The target is L-rhamnose mutarotase, a bacterial protein, and the binder is an 82-residue minibinder.

Target sequence: MIQKAFKMKLFEGKEEEYKKRHNEIWPDLVKELKSHGTSKYLIFYDKDTNILFSYIEMENEELWDEIAETDACKKWWAFMKDIMETNPDNSPISVELSNVFNLK

Starting binder sequence: SPESPIEQRLAAMARRLKREIQALFEELREDEAEARRQGGGSPELQRRIAQLRRMISQLQVLRRPYRRESLARYRARKAAEQ

The two are predicted to dock like this:
């Protein structure tokens, strides 16, 4: 199992809209996430900085990366881009975070 | 089952190309922001933006078969464990 964390940036004042869209997450996107080996996906928000922190557990990194090629993911990215910082391909601007400690 | 040496090399190449694409996206974002501040930017800046977009597209095309072949080997290995 692989653990990854990222930070992303939400536009000012968009926390409630972000929550609403994820509470109404599209079934087709959920199917792609689960079929590509996602076992956990958490997103945390810091109001002071508008930074979103995601934590993801996945079975294989290349399987996870394949999600980006799906129609469901591309449409979701296009839908979300009006409330967060994105790359030219609509993917969220993401910075991968280093894992510095695992308590076992 | 342990990942084969070929599967490891394919995954490493796919991950390296992913990092290169991410670095180019950062450069592209910086140049596009500069162009917006300049009201479209100079012809030289516009040419650099176009070149970055082409490089990103080319690397995405190059990366895809490495990712997909690594994944195919992963899936075959997992199926054999059942």
């Amino acid at each position: 199992m692989i653990q990854k964390a990222f930070k992303m940036k939400l536009f000012e004042g968009k926390e409630e809209e972000y929550k609403k869209r994820h509470n109404e997450i599209w079934p087709d996107l959920v199917k792609e996430l689960k079929s590509h080996g996602t076992s956990k996906y958490l997103i945390f928000y810091d109001k002071d900085t508008n930074i979103l922190f995601s934590y993801i557990e996945m079975e294989n990194e290349e399987l996870w990366d394949e999600i980006a090629e799906t129609d469901a993911c591309k449409k979701w990215w296009a839908f979300m881009k009006d409330i967060m910082e994105t790359n030219p391909d609509n993917s969220p601007i993401s910075v991968e975070l280093s894992n510095v400690f695992n308590l076992k | 089952s342990p990942e084969s040496p070929i599967e490891q090399r394919l995954a490493a190449m796919a991950r390296r190309l992913k990092r290169e694409i991410q670095a180019l996206f950062e450069e592209l974002r910086e140049d596009e922001a500069e162009a917006r501040r300049q009201g479209g930017g100079s012809p030289e800046l516009q040419r650099r933006i176009a070149q970055l977009r082409r490089m990103i597209s080319q690397l995405q095309v190059l990366r895809r078969p490495y990712r997909r072949e690594s994944l195919a080997r992963y899936r075959a290995r997992k199926a054999a464990e059942q």

The structures here are computed models, and each effect is a prediction drawn from them; none has been tested by experiment.

## Variant 1: serine 70 to asparagine

What serine 70 to asparagine produced, where the target is concerned, was weaker predicted binding than the starting design, which stayed the running best. Ser70 sat on the binder's second helix and made only a marginal contact with the target's Glu62. Asn70 packed against Glu62 more fully, but elsewhere the binder's Arg15 lost its salt bridge to Glu62 and Tyr74 lost its packing on the target's Glu59. The larger side chain probably gained less than its neighbors gave up.

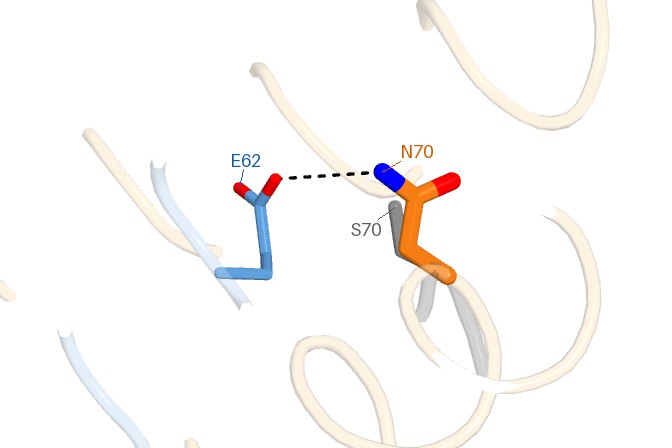
Close-up of serine 70 to asparagine on the binder, with the old side chain in gray, the new one in orange and the target's Glu62 in blue. Throughout, dashed lines are the polar contacts of just the one model drawn; a bond that most other predictions lack is treated as absent in the text.

## Variant 2: arginine 67 to phenylalanine

It would seem that arginine 67 to phenylalanine left predicted affinity for the target lower, so the running best was still the starting design. Arg67, on helix 2, packed on the target's Glu62, Asp65 and Glu66 and formed salt bridges with Glu66 and Glu69. The model could not place Phe67 reliably, so its new contacts are unknown. A likely reason for the loss is charge: phenylalanine is neutral and cannot form a salt bridge with any of these acids.

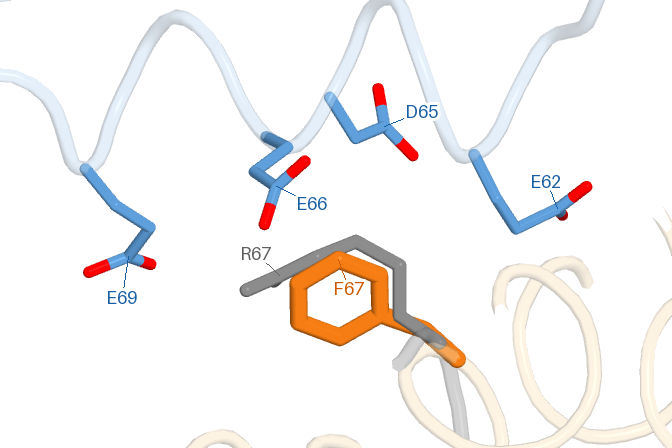
Close-up of arginine 67 to phenylalanine on the binder, with the target's Glu62, Asp65, Glu66 and Glu69.

## Variant 3: leucine 28 to phenylalanine

Against the running best, the leucine 28 to phenylalanine variant lost on predicted affinity and was set aside. Leu28, on the binder's first helix, packed on the target's Pro88, a nonpolar contact between two modest-sized side chains. Phenylalanine is also nonpolar, so polarity does not account for the drop. Its greater bulk may have suited the site less well, though the position of the new ring was too uncertain to show this directly.

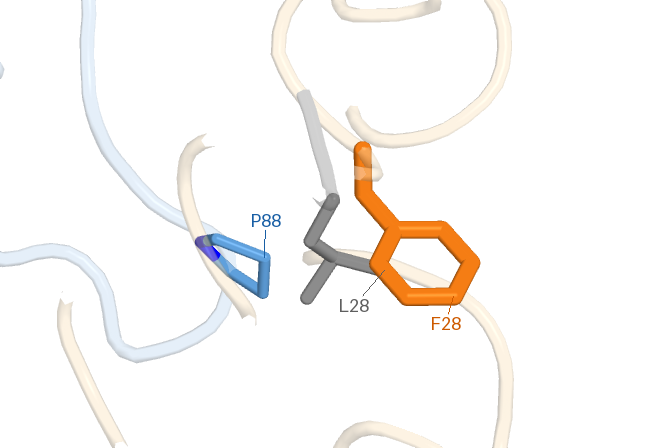
Close-up of leucine 28 to phenylalanine on the binder, with the target's Pro88.

## Variant 4: arginine 67 to tyrosine

The model suggests that arginine 67 to tyrosine left affinity for the target lower than before, and the starting design remained the running best. This was a second aromatic at the position that held Arg67, with its packing on the target's Glu62, Asp65 and Glu66 and its salt bridges to Glu66 and Glu69. Tyrosine adds a hydroxyl to the phenylalanine ring but still has no positive charge, which probably explains why it fared no better than the running best either. Its modelled placement was again unreliable.

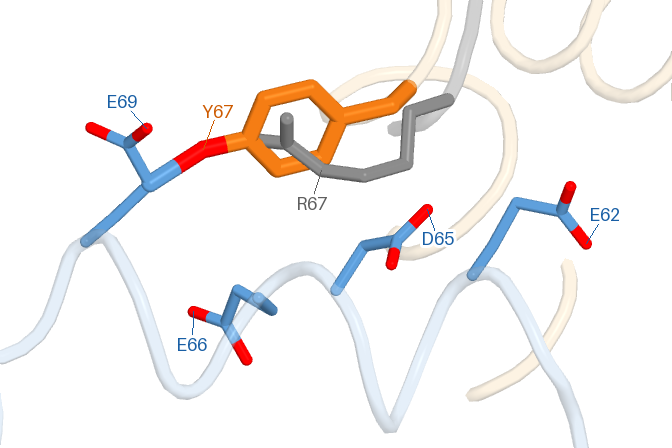
Close-up of arginine 67 to tyrosine on the binder, with the target's Glu62, Asp65, Glu66 and Glu69.

## Variant 5: lysine 18 to histidine

Lysine 18 to histidine on the target: probable impairment, and a large one by prediction. The mutation was not kept. Lys18, on helix 1, packed on the target's Asp65 and formed a salt bridge with it. Histidine is shorter and mostly uncharged at neutral pH, so it was probably a poor substitute for a long, positively charged side chain facing an acid. No dependable contacts could be read for His18.

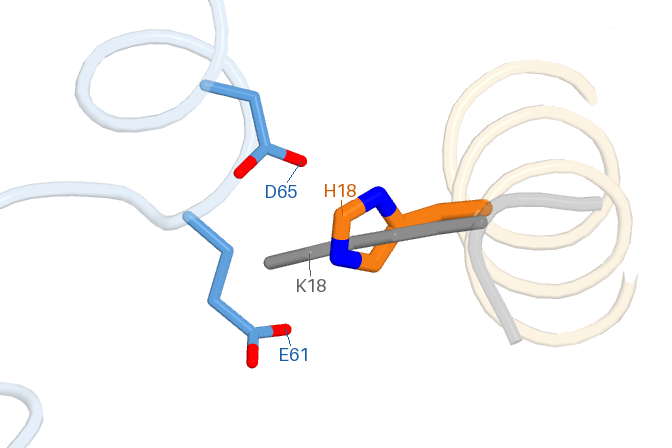
Close-up of lysine 18 to histidine on the binder, with the target's Glu61 and Asp65.

## Variant 6: arginine 15 to isoleucine

What arginine 15 to isoleucine produced, where the target is concerned, was much weaker predicted binding. The running best did not change. Arg15, on helix 1, packed on the target's Glu61 and formed salt bridges with both Glu61 and Glu62. Isoleucine is nonpolar and uncharged, so it could offer these two acids no salt bridge, which is the likely source of the loss. The model gave no trustworthy position for Ile15.

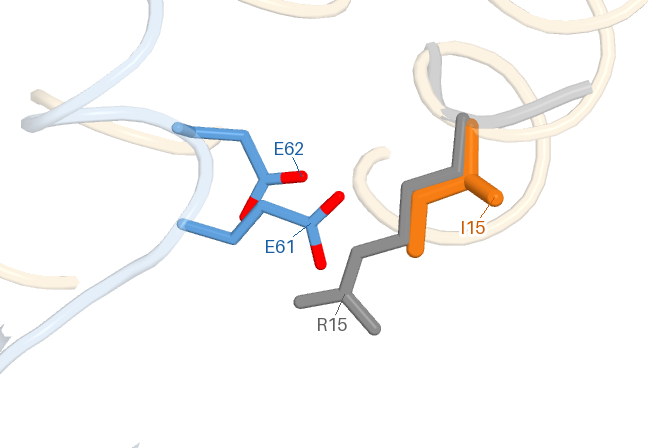
Close-up of arginine 15 to isoleucine on the binder, the variant laid onto the earlier design's pose, with the target's Glu61 and Glu62.

## Variant 7: arginine 63 to methionine

It would seem that arginine 63 to methionine left predicted affinity for the target higher. This variant became the running best, so Met63 was carried forward. Arg63, on helix 2, had formed a salt bridge with the target's Asp65, while Met63 made no lasting contact with the target. Nearby, the binder's Arg64 gained packing on the target's Glu69, and Arg68 gained packing on Glu66. These gains may have outweighed the lost salt bridge, but the contacts alone do not prove it.

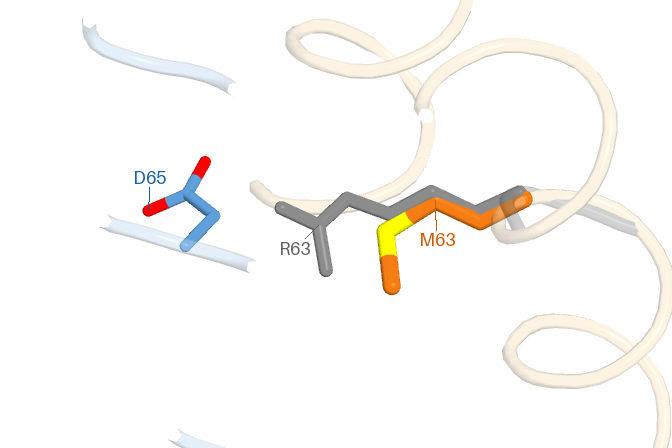
Close-up of arginine 63 to methionine on the binder, with the target's Asp65.

## Variant 8: alanine 11 to threonine

Against the running best, the alanine 11 to threonine variant tied on predicted affinity, and Ala11 was retained. Ala11, on helix 1, packed on the target's Glu62; Thr11 made much less of that contact. Elsewhere, the binder's Lys18 gained a salt bridge with the target's Glu61. The loss and the gain may roughly have cancelled. Both side chains are small, so the change in bulk was modest.

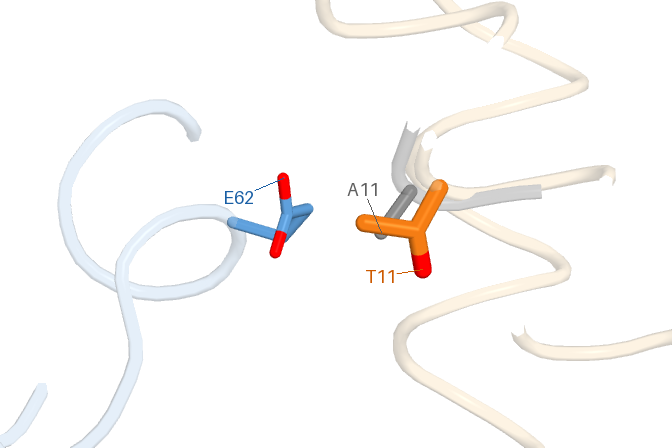
Close-up of alanine 11 to threonine on the binder, with the target's Glu62.

## Variant 9: tyrosine 74 to arginine

The model suggests that tyrosine 74 to arginine left affinity for the target far lower than before. The mutation went no further. Tyr74, on helix 2, hydrogen-bonded to the target's Glu59 and packed on Glu59 and Asn60. Arginine could in principle pair with an acid such as Glu59, so charge does not explain the fall. It does lack tyrosine's aromatic ring and hydroxyl, and that may be what mattered. The new side chain could not be placed with confidence.

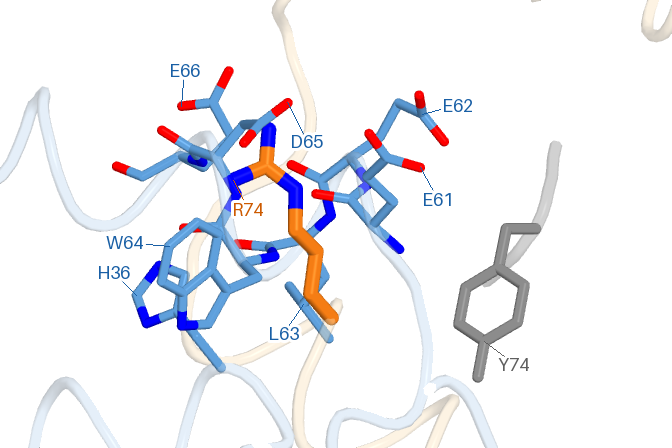
Close-up of tyrosine 74 to arginine on the binder, the variant laid onto the earlier design's pose, with the target's His36, Glu61, Glu62, Leu63, Trp64, Asp65 and Glu66.

## Variant 10: tyrosine 74 to histidine

Tyrosine 74 to histidine on the target: probable impairment, again large in the prediction. The running best kept Tyr74, with its hydrogen bond to the target's Glu59 and its packing on Glu59 and Asn60. Histidine keeps an aromatic ring, but a smaller one with no hydroxyl, so an aromatic ring alone was apparently not enough here. Where His74 would settle remained unclear in the model.

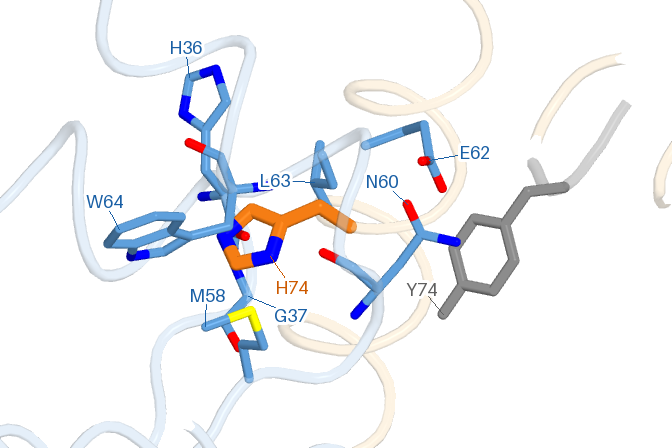
Close-up of tyrosine 74 to histidine on the binder, the variant laid onto the earlier design's pose, with the target's His36, Gly37, Met58, Asn60, Glu62, Leu63 and Trp64.

## Variant 11: serine 70 to arginine

What serine 70 to arginine produced, where the target is concerned, was much weaker predicted binding, and Ser70 stayed in the running best. Ser70 touched the target's Glu62 only lightly. A positive charge near an acid might have been expected to help, yet the prediction went the other way. The much larger side chain may have been hard to fit, but with no reliable position for Arg70, the contacts do not settle the matter.

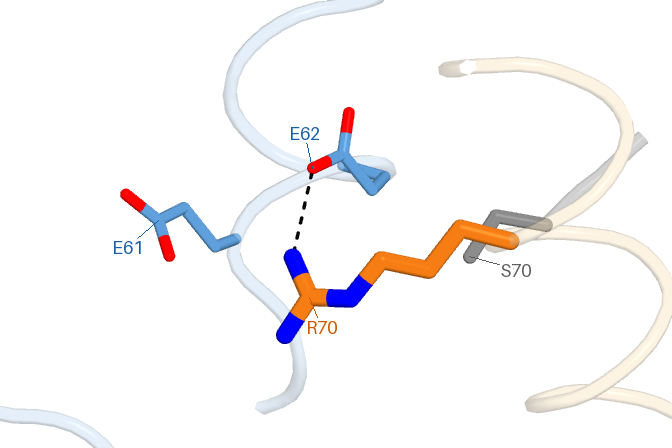
Close-up of serine 70 to arginine on the binder, with the target's Glu61 and Glu62.

## Variant 12: arginine 68 to glutamate

It would seem that arginine 68 to glutamate left predicted affinity for the target far lower. The variant was dropped. Arg68, on helix 2, packed on the target's Glu66 and formed a salt bridge with it. Glu68 kept only a faint contact there, probably because two negative charges repel. The binder's Leu71 gained packing on the target's Glu62 and Glu66, while Arg64 lost its packing on Glu69; the gains evidently did not compensate in the model.

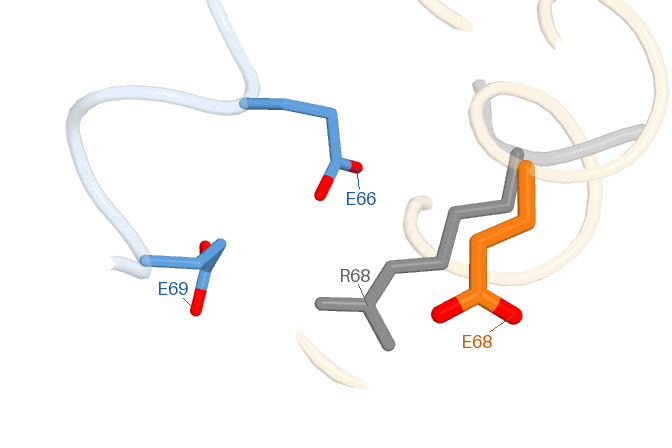
Close-up of arginine 68 to glutamate on the binder, with the target's Glu66 and Glu69.

## Variant 13: arginine 29 to glutamine

Against the running best, the arginine 29 to glutamine variant tied on predicted affinity, so Arg29 stayed. In the running best, Arg29, on helix 1, packed on the target's Ile93, and Gln29 did the same. It had no salt bridge to lose, which may be why giving up its charge cost so little. Elsewhere the binder's Lys18 gained a salt bridge with the target's Glu61 and Leu71 gained packing on Glu66, while Phe25 lost its packing on Asp89.

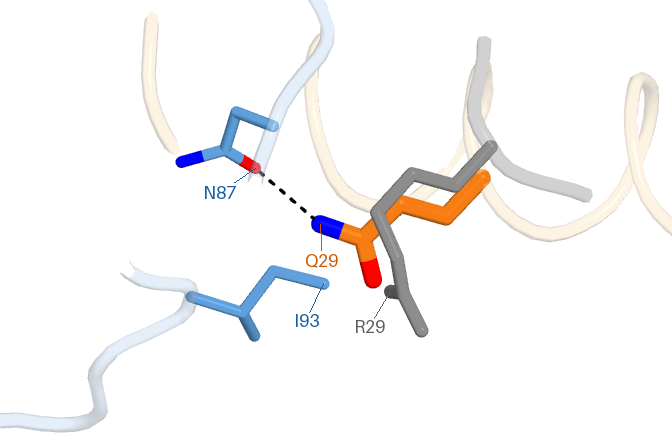
Close-up of arginine 29 to glutamine on the binder, with the target's Asn87 and Ile93.

## Variant 14: arginine 15 to lysine

The model suggests that arginine 15 to lysine left affinity for the target lower than before, and the mutation was not adopted. Lys15 kept the packing on the target's Glu61 and the salt bridge to it, but lost the salt bridge that Arg15 had made with Glu62. Keeping the positive charge was probably not sufficient, since lysine reached only one of the two acids. A new contact between the binder's Leu71 and the target's Glu66 did not make up the difference.

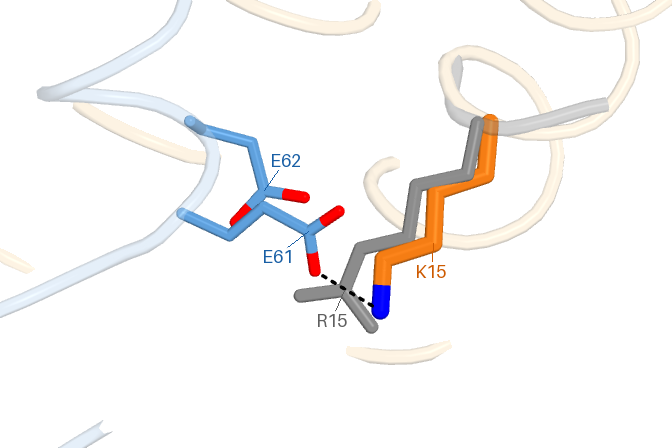
Close-up of arginine 15 to lysine on the binder, with the target's Glu61 and Glu62.

## Variant 15: leucine 71 to lysine

Leucine 71 to lysine on the target: probable impairment, large by prediction. The running best stood. Leu71, on helix 2, packed on the target's Leu63, a contact between two nonpolar side chains. Lysine carries a charge that a nonpolar partner cannot satisfy, which likely counted against it even with acids close by. Lys71 had no dependable placement in the model.

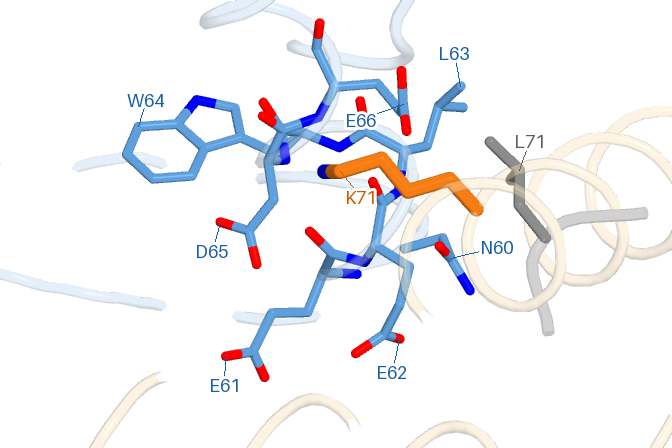
Close-up of leucine 71 to lysine on the binder, the variant laid onto the earlier design's pose, with the target's Asn60, Glu61, Glu62, Leu63, Trp64, Asp65 and Glu66.

## Variant 16: tyrosine 74 to phenylalanine

What tyrosine 74 to phenylalanine produced, where the target is concerned, was much weaker predicted binding, and Tyr74 was kept. This was the most conservative swap tried at the position: phenylalanine has the same ring and lacks only the hydroxyl. Without it, the side chain could not make the hydrogen bond to the target's Glu59, which is the probable cause of the loss. The pose of Phe74 was itself uncertain.

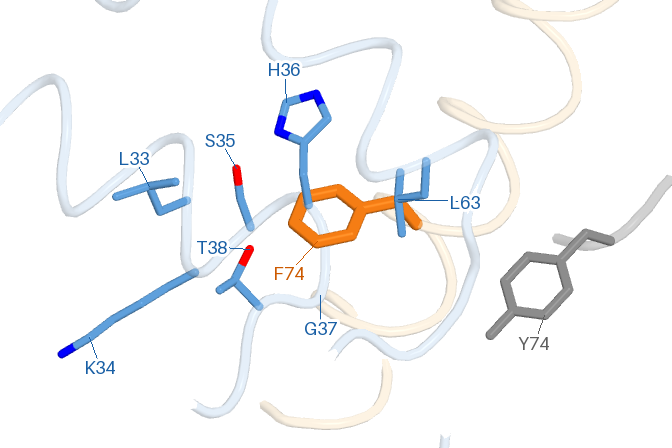
Close-up of tyrosine 74 to phenylalanine on the binder, the variant laid onto the earlier design's pose, with the target's Leu33, Lys34, Ser35, His36, Gly37, Thr38 and Leu63.

## Variant 17: glutamate 3 to alanine

It would seem that glutamate 3 to alanine left predicted affinity for the target higher. The variant replaced the running best, so Ala3 joined Met63. Residue 3 lay in a loop near the start of the binder and had no steady contact with the target before or after the change. The one difference seen at the interface was new packing of the binder's Arg29 on the target's Pro88. Removing a negative charge may suit a binder that faces so many acids, but the contacts do not explain the gain.

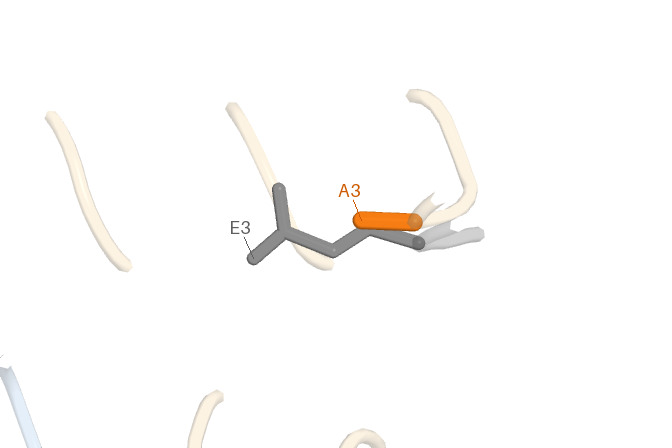
Close-up of glutamate 3 to alanine on the binder, with no target residue close enough to be drawn.

## Variant 18: serine 70 to valine

Against the running best, the serine 70 to valine variant lost heavily on predicted affinity. Ser70 was retained. Val70 packed on the target's Glu62, where serine had made only slight contact, and the binder's Arg67 gained a hydrogen bond to the backbone of the target's Asp65. Against that, Arg15 lost its salt bridge to Glu61, and Arg68 lost both its packing on Glu66 and its salt bridge with it. Those lost charge pairs probably outweighed the gains.

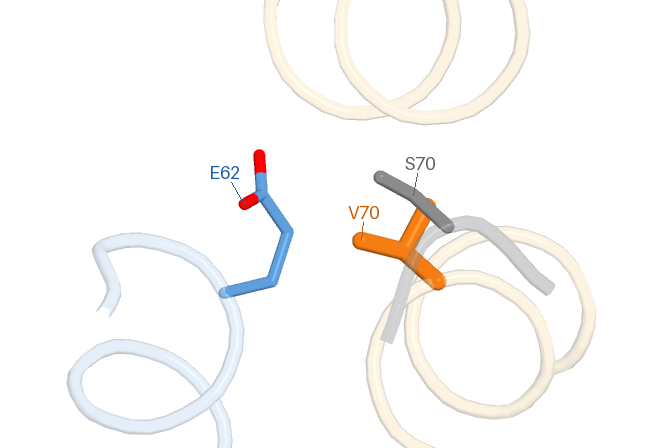
Close-up of serine 70 to valine on the binder, with the target's Glu62.

## Variant 19: serine 70 to proline

The model suggests that serine 70 to proline left affinity for the target far lower than before, and the running best was unchanged. Position 70 lies within helix 2, which also carries Arg67, Arg68, Leu71 and Tyr74. Proline tends to disrupt a helix when placed inside one, so the damage may have spread beyond the light contact with the target's Glu62. The model gave no reliable pose for Pro70.

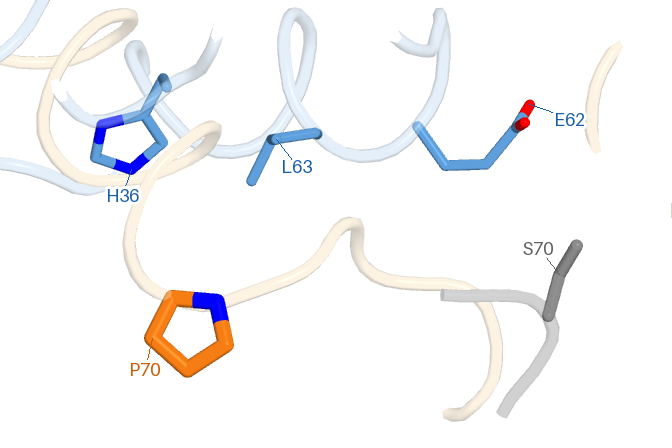
Close-up of serine 70 to proline on the binder, the variant laid onto the earlier design's pose, with the target's His36, Glu62 and Leu63.

## The best design

The overall best was the variant carrying both arginine 63 to methionine and glutamate 3 to alanine, predicted to bind far better than the starting design.

Final binder sequence: SPASPIEQRLAAMARRLKREIQALFEELREDEAEARRQGGGSPELQRRIAQLRRMISQLQVLMRPYRRESLARYRARKAAEQ

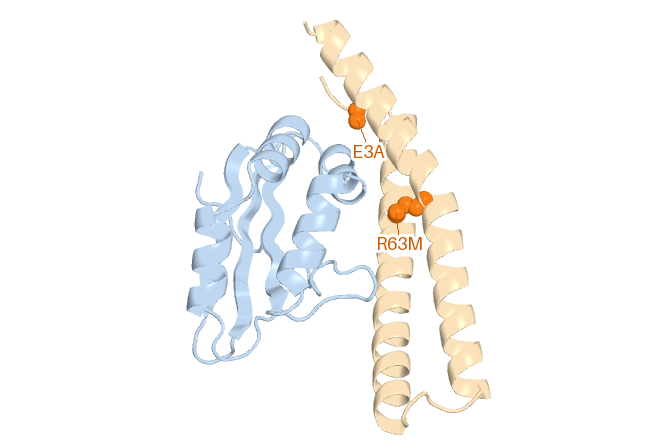
The whole final complex, with the target in pale blue, the binder in pale orange and the side chains that differ from the start as orange spheres.

## What this target favors in a binder

The target offers a strongly acidic helix, with Glu61, Glu62, Asp65, Glu66 and Glu69, beside smaller areas around Leu63, Pro88 and Ile93. The predictions favor positively charged side chains against the acids: arginine at 15, 67 and 68, and lysine at 18. At 15, lysine was a weaker stand-in for arginine, and isoleucine fared far worse than the running best. Aromatics at 67 and glutamate at 68 are best avoided.

More positive charge is not always better. Methionine was favored over arginine at 63, and arginine was strongly disfavored at 70. Serine outperformed asparagine, arginine, valine and proline at 70, so a small side chain seems to suit that spot, even though two of the larger ones touched Glu62 more.

Nonpolar contacts matter too. The predictions favor leucine at 28, facing Pro88, and leucine at 71, facing Leu63; phenylalanine at 28 and lysine at 71 both lost. At 74, tyrosine appears to need both its ring and its hydroxyl, since arginine, histidine and phenylalanine all fell far short.

Some positions looked tolerant: threonine at 11 and glutamine at 29 made little predicted difference. Alanine at 3 was favored without touching the target, a reminder that a useful mutation can lie outside the interface, and that its reason may remain unknown.